The target is a type II toxin-antitoxin system VapC family toxin from Sphingomonas sp.

Target sequence: MSLLVVDASVVGPLVFEDERSTLTPAIEALIASQDCSTAAHWPLEVANLILMGVRRGRALVADAQQAFELLDGLGLALDTETGTRAWSASYQLASKHRLTLYDAAYLELAKRSSAGLLSLDKRLVEAALSEGVAVPVLP

Starting nanobody, numbered sequentially along the chain: QVQLVESGGALVQPGGSLRLSCAASGFTISGYKLRWYRQAPGKEREWVAGMIVVLGTTSYEDSVKGRFTISRDDARNTVYLQMNSLKPEDTAVYYCNVGRSSQYWGQGTQVTVSS

Folding the sequences together gives this model.
Amino acid sequence: MSLLVVDASVVGPLVFEDERSTLTPAIEALIASQDCSTAAHWPLEVANLILMGVRRGRALVADAQQAFELLDGLGLALDTETGTRAWSASYQLASKHRLTLYDAAYLELAKRSSAGLLSLDKRLVEAALSEGVAVPVLP
Amino acid sequence: QVQLVESGGALVQPGGSLRLSCAASGFTISGYKLRWYRQAPGKEREWVAGMIVVLGTTSYEDSVKGRFTISRDDARNTVYLQMNSLKPEDTAVYYCNVGRSSQYWGQGTQVTVSS
Repeated sequence: MSLLVVDASVVGPLVFEDERSTLTPAIEALIASQDCSTAAHWPLEVANLILMGVRRGRALVADAQQAFELLDGLGLALDTETGTRAWSASYQLASKHRLTLYDAAYLELAKRSSAGLLSLDKRLVEAALSEGVAVPVLP
Repeated sequence: QVQLVESGGALVQPGGSLRLSCAASGFTISGYKLRWYRQAPGKEREWVAGMIVVLGTTSYEDSVKGRFTISRDDARNTVYLQMNSLKPEDTAVYYCNVGRSSQYWGQGTQVTVSS
């Protein structure tokens, strides 16, 4: 079984009514089947995603408390080197691929860990493929 | 102290059935990702089945899909693996794994499928 890095974009289909789709069960199955990790800023990014979505009137599948319990239960291991890499490898990847630093940190982790990357962000996926990082096929 | 103890491993004939148990203590399994792995002699440990409890999502390795079922009993704080239509290639030590940010492993239980 390979290691899989999970970014913040994956959270939308799990927690917002308007993002639920045929992709949702595929995402859940991948996370259930593999060792998963994420960058240290992931909790802040997903909390902000939920906060801003609710402020804009988007309906959660449940409520914010239940969303956080769900996200905690996914069993993602937090990277301990995200900050250490921010001004070096992550910055270089962000510059090269015109990514935000936050997105580049997921790519940097995937490269450093020899892991695949699970993301719904097309720009991040494109950058991952160009760096030789495996990206799971979703329906 | 956190502990996982597997049991139920046995010698069984091809086509037979077996149910493995993994009793957890020191924490409640309901908030965790639950998994079964197996390791055949001379091979690397491989993932067999998994469950994300909060989602009710289960997933299986292709070679066991339709034959194995992961389940849990929250009252007994126990994870199960029901194994049906067993084949000789299912012979392995089976390990329970429970995780969030930290991972916990059991000691393993031997399953042997042989005529």

All structures and outcomes described here are computed predictions that have not been checked by experiment.

## G99R in CDR3

Replacing the binder's Gly99 with arginine makes predicted binding stronger. Glycine only grazes target Gly75, whereas arginine lies against both Gly75 and Ala77 in that target loop. The binder's Lys33 and Ser59 also gain contact with target Ala32, so the benefit may extend beyond the new side chain. This variant becomes the working design.

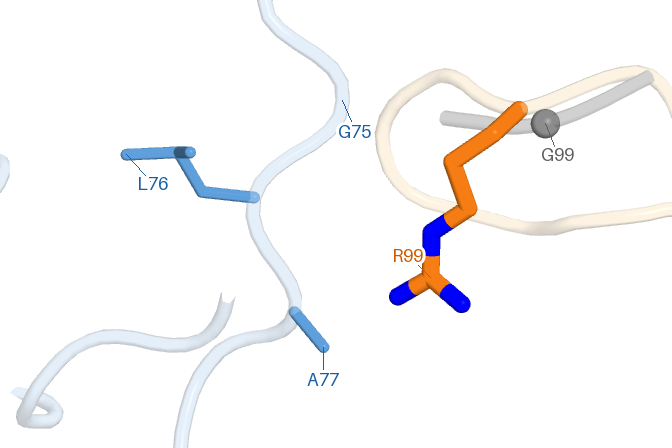
G99R beside target Gly75, Leu76 and Ala77, with the old side chain gray, the new one orange and the target residues blue. The close-ups each come from a single predicted structure, whose polar contacts are dashed; some don't hold up in repeat predictions, and the text doesn't count them.

## K33R and L55W

With K33R in CDR1 and L55W in CDR2, predicted binding is much weaker. In the working design, Lys33 hydrogen-bonds to the backbone of target Ile31 and Gln34, and Leu55 rests against target Glu28 and Leu70. The variant cannot be placed reliably on the target. Crowding by larger side chains is plausible, but either replacement could be responsible, and both are dropped.

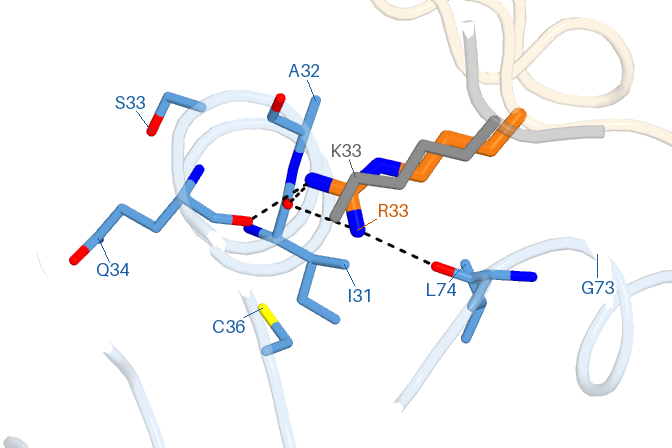
K33R near target Ile31, Ala32, Gln34 and Leu74.

## V54T and T57V

Together, V54T and T57V in CDR2 strengthen predicted binding. Thr54 keeps valine's contact with target Leu70 and adds a hydrogen bond to its backbone. Val57 gives up threonine's hydrogen bond to target Glu28 but still lies against it. Since valine and threonine have similar shapes, the pair essentially relocates a hydroxyl group, perhaps to a more useful spot. Their separate effects are unknown, and both are kept.

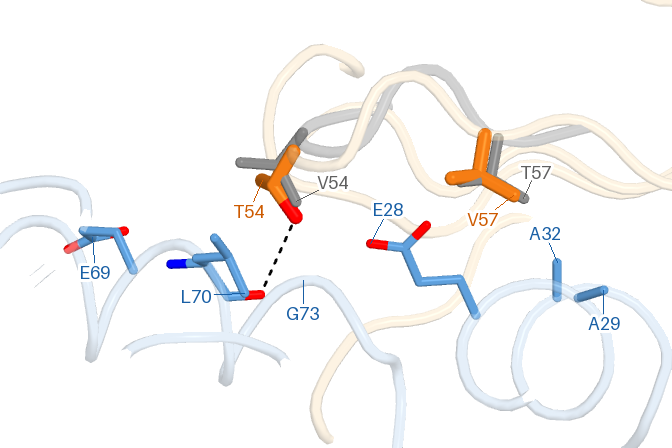
V54T and T57V with target Glu28, Ala32, Leu70 and Gly73.

## Y32D in CDR1

Predicted binding weakens with Y32D. Both tyrosine and aspartate only skim target Gly73, but the binder's Arg100 loses its salt bridge to target Asp72. The added negative charge may draw Arg100 away from that partner. Tyr32 stays.

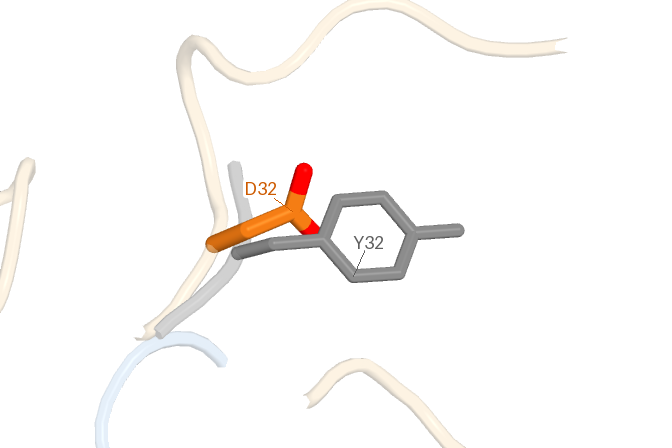
Y32D, with no target residue near enough to be drawn.

## K33L and T54V

Combining K33L with the reversal T54V leaves predicted binding about the same. Leu33 trades lysine's backbone hydrogen bonds for nonpolar contact with target Leu74 and Gly75, and Val54 loses the bond to target Leu70. Meanwhile, the binder's Arg35 picks up bonds to the backbone of target Ile31, Ala32 and Gln34, which may compensate. Neither replacement is adopted.

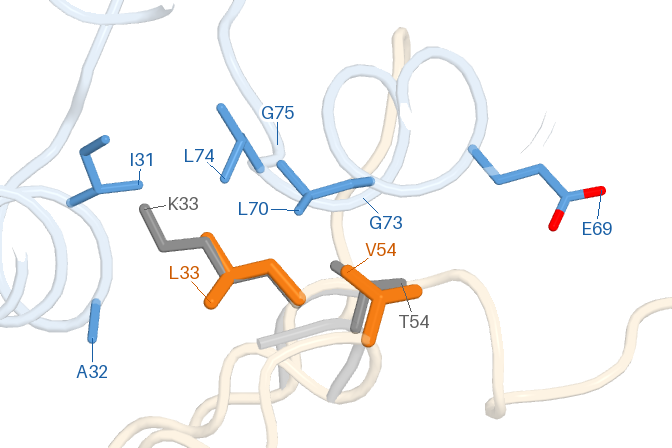
K33L and T54V among target Ile31, Leu70, Leu74 and Gly75.

## V57H in CDR2

V57H makes little difference to predicted binding. Histidine keeps the contact with target Glu28, hydrogen-bonds to it and reaches the neighbouring Ala29. Losses elsewhere, including the bond from binder Tyr37 to target Asp35, may offset these gains. The working design retains valine.

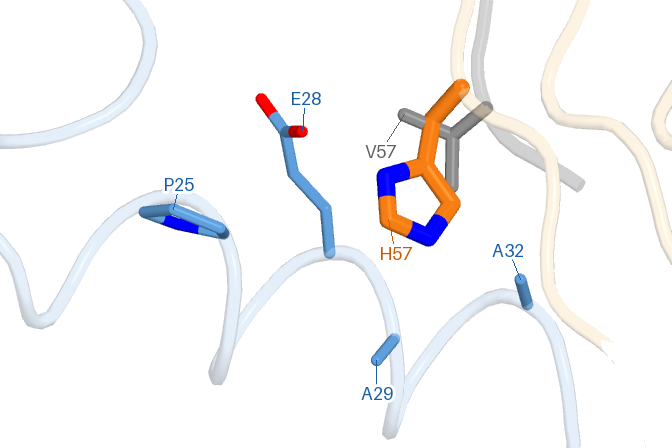
V57H alongside target Pro25, Glu28, Ala29 and Ala32.

## I52W in CDR2

The I52W variant has far weaker predicted binding and is discarded. The binder's Ile52 sits against a hydrophobic patch formed by target Ile31, Ala32 and Leu74, spanning two helices. With tryptophan, no dependable bound arrangement emerges, which suggests that its rigid double ring is too large for the space.

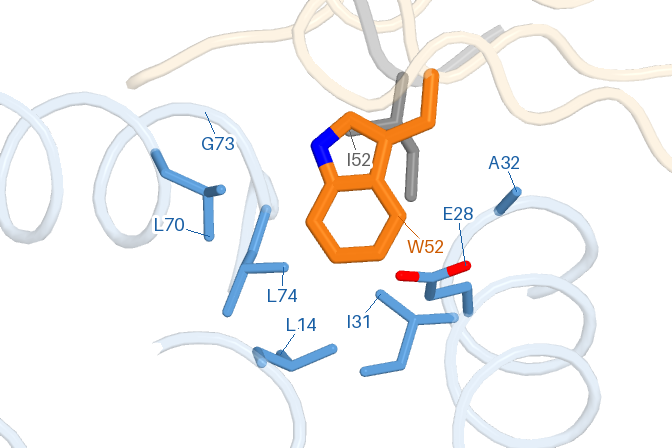
I52W facing target Ile31, Ala32, Leu70 and Leu74.

## V57N in CDR2

V57N sharply weakens predicted binding. Asparagine still touches target Glu28 and adds a hydrogen bond to its backbone. However, binder Tyr37 loses its bond to target Asp35, and binder Arg99 and Arg100 lose packing against target Ala77 and Asp72, respectively. The local bond may come at the expense of the wider fit, and Val57 remains.

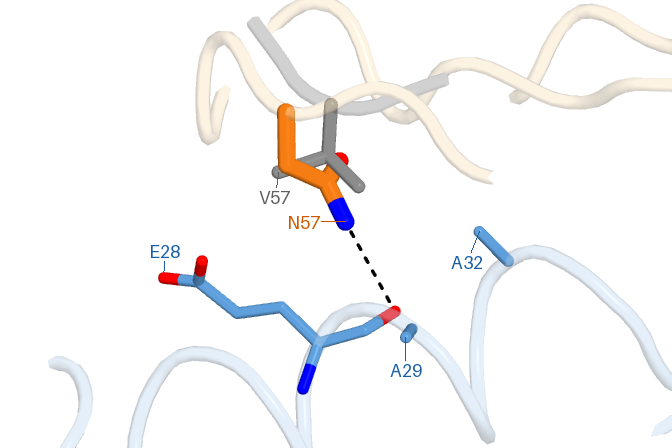
V57N next to target Glu28, Ala29 and Ala32.

## G50N in CDR2

With G50N, predicted binding is weaker. Glycine has only marginal contact with target Ala32, while asparagine hydrogen-bonds to that residue's backbone, so the contacts do not explain the decline. Fitting a polar side chain here may cost more than the bond returns. Gly50 is retained.

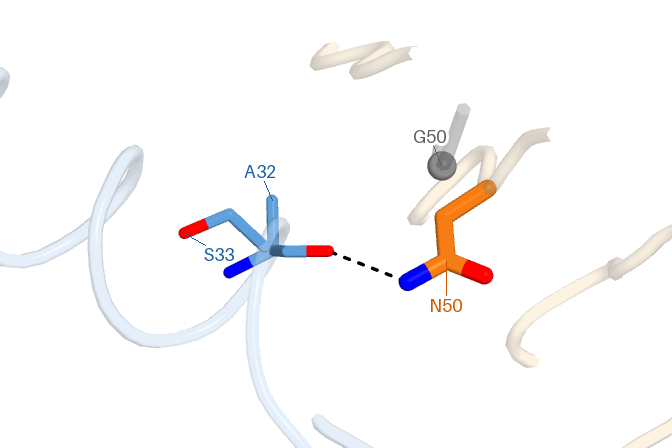
G50N beside target Ala32 and Ser33.

## Y32K in CDR1

Y32K gives weaker predicted binding and is set aside. Lysine, like tyrosine, hardly reaches target Gly73, and binder Arg99 loses contact with target Ala77. Both charges at position 32 have now cost a CDR3 contact, suggesting an indirect effect on that loop.

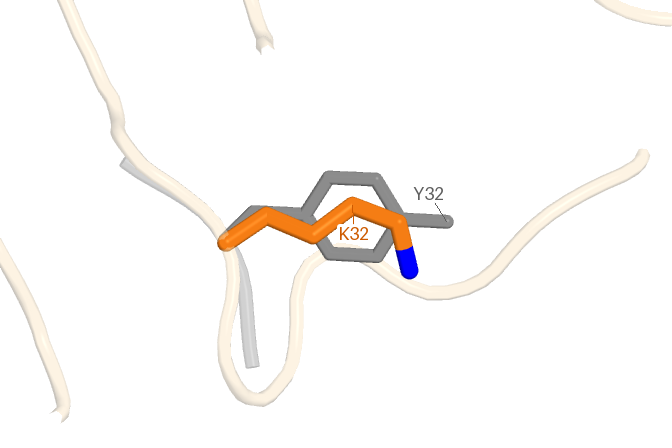
Y32K, with no target residue close enough to appear.

## R99S in CDR3

Predicted binding grows stronger with R99S. Serine gives up arginine's packing against target Gly75 and Ala77 and merely brushes Gly75. Elsewhere, binder Lys33 gains a hydrogen bond to the backbone of target Leu74, and binder Arg35 gains one to that of target Gln34. Arginine's reach is evidently dispensable: perhaps either side chain steadies the loop relative to glycine, with serine allowing a better fit. Ser99 enters the working design.

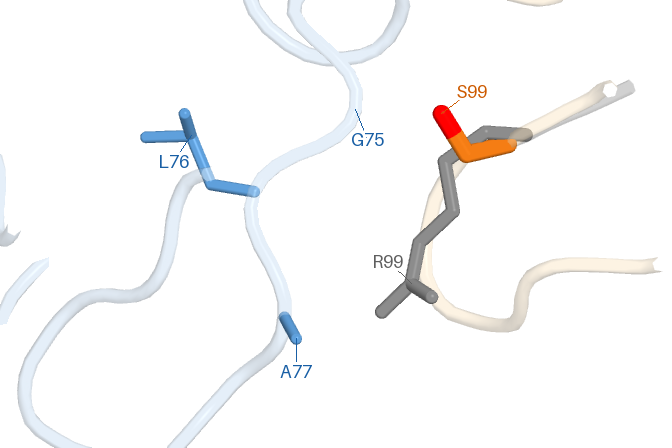
R99S by target Gly75, Leu76 and Ala77.

## R100K in CDR3

After R100K, predicted binding is essentially unchanged. Lysine preserves the positive charge, along with arginine's packing and salt bridge at target Asp72, although binder Tyr37 loses its bond to target Asp35. Arg100 stays in place.

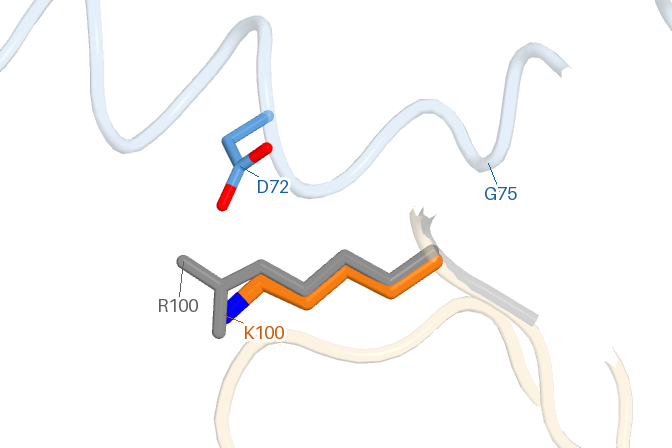
R100K with target Asp72 and Gly75.

## Y32A and S101G

Pairing Y32A in CDR1 with S101G in CDR3 yields stronger predicted binding. Before and after, binder position 32 only grazes target Gly73, and position 101 lightly touches the target loop around Leu76. The clearer change is at target Asp35, whose hydrogen bond passes from binder Tyr37 to Gln103. Smaller side chains may let the loops settle differently, though neither replacement can be credited alone. Both are carried forward.

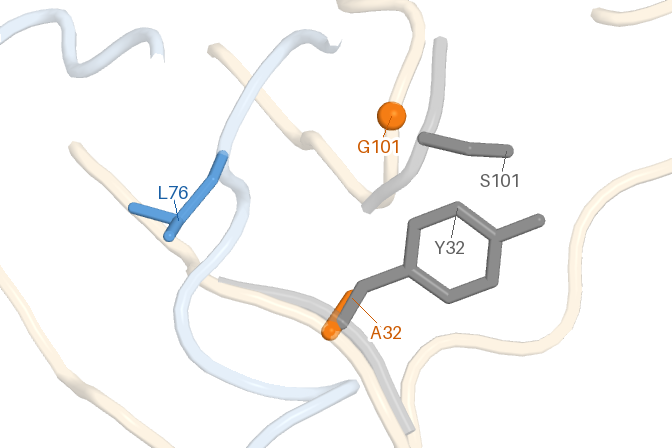
S101G and Y32A, with target Leu76.

## R100L in CDR3

R100L weakens predicted binding and is not kept. In the current working design, Arg100 has only faint contact with target Asp72 and Gly75, and leucine makes no consistent contact at all. Because lysine was tolerated earlier, a positive charge near target Asp72 may help even without a steady salt bridge.

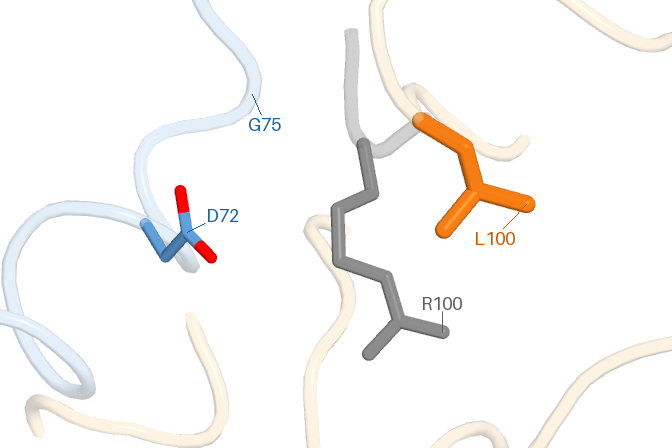
R100L near target Asp72 and Gly75.

## G50D and L55P

Predicted binding is far weaker when G50D and L55P are combined in CDR2. Beforehand, Gly50 just reaches target Ala32 and Leu55 lies against target Leu70; afterwards, the model finds no trustworthy placement. Aspartate may bury a charge, and proline may distort the loop, but their effects cannot be separated. Both are rejected.

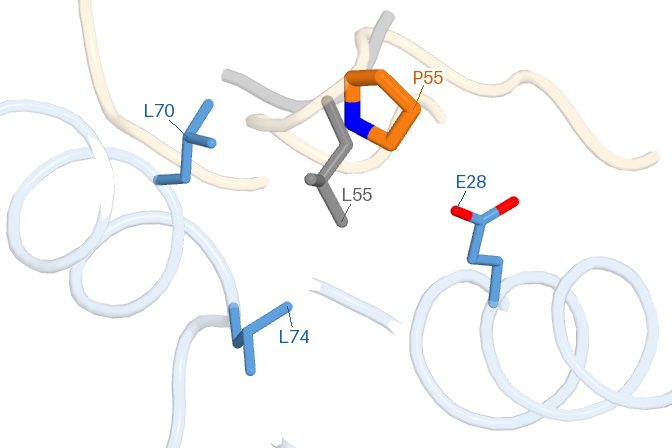
L55P, with the variant overlaid on the earlier design's pose, near target Glu28, Leu70 and Leu74.

## V57L in CDR2

V57L makes predicted binding much weaker, so valine is kept. Leucine touches target Glu28 as valine does. Binder Ser59 loses contact with target Ala29, while binder Tyr37 regains its bond to target Asp35. These shifts do not account for so large a drop, and neither does size alone, since histidine was tolerated earlier.

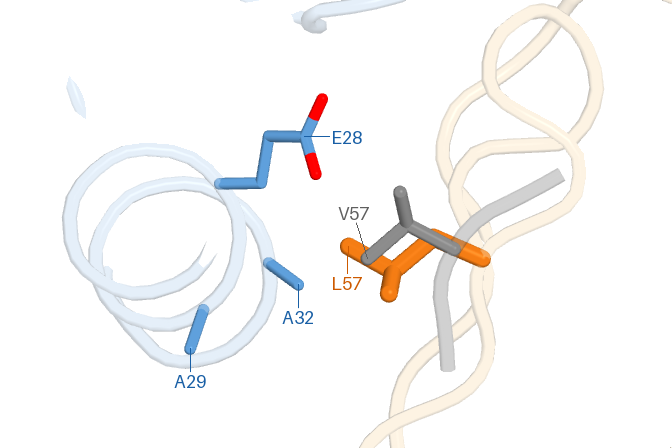
V57L against target Glu28, Ala29 and Ala32.

## The final design and what the target favors

The best design is the working design reached with Y32A and S101G. It carries Y32A, V54T, T57V, G99S and S101G relative to the start, with far stronger predicted binding and a confidently modelled interface.

Final sequence: QVQLVESGGALVQPGGSLRLSCAASGFTISGAKLRWYRQAPGKEREWVAGMIVTLGVTSYEDSVKGRFTISRDDARNTVYLQMNSLKPEDTAVYYCNVSRGSQYWGQGTQVTVSS

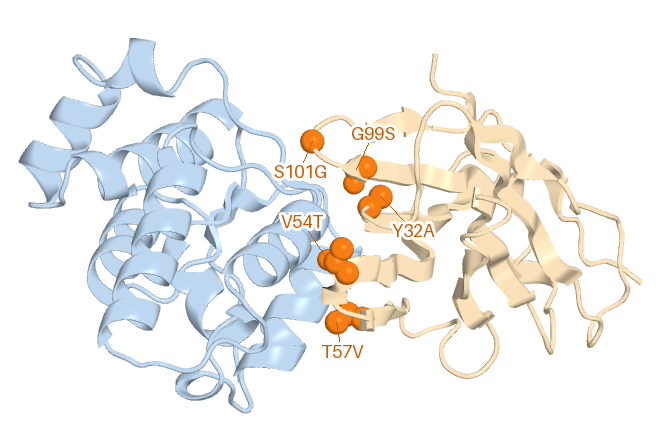
The whole final complex, with the target pale blue, the binder pale orange and side chains that differ from the start as orange spheres.

The predictions favor moderately sized nonpolar side chains in CDR2 against the target's helices: Ile52 on target Ile31, Ala32 and Leu74, Leu55 on target Leu70, and Val57 on target Glu28. Binder Thr54 adds a hydrogen bond to the backbone of target Leu70, while binder Trp47 and Ser59 cover target Ser33 and Ala29, respectively.

Around the target's Gln34 and Asp35, they favor hydrogen-bond donors. Binder Lys33 and Arg35 engage the backbone, Arg35 forms a salt bridge with target Asp35, and binder Gln103 hydrogen-bonds to that same residue. At the binder's margins, they favor serine at 99, a positive charge at 100, and the small pair Ala32 and Gly101.

The predictions argue against tryptophan at binder position 52, asparagine at 50, asparagine or leucine at 57, aspartate or lysine at 32, and leucine at 100, as well as K33R with L55W and G50D with L55P. An added hydrogen bond is not enough by itself to strengthen predicted binding, so each should be weighed against changes across the whole interface.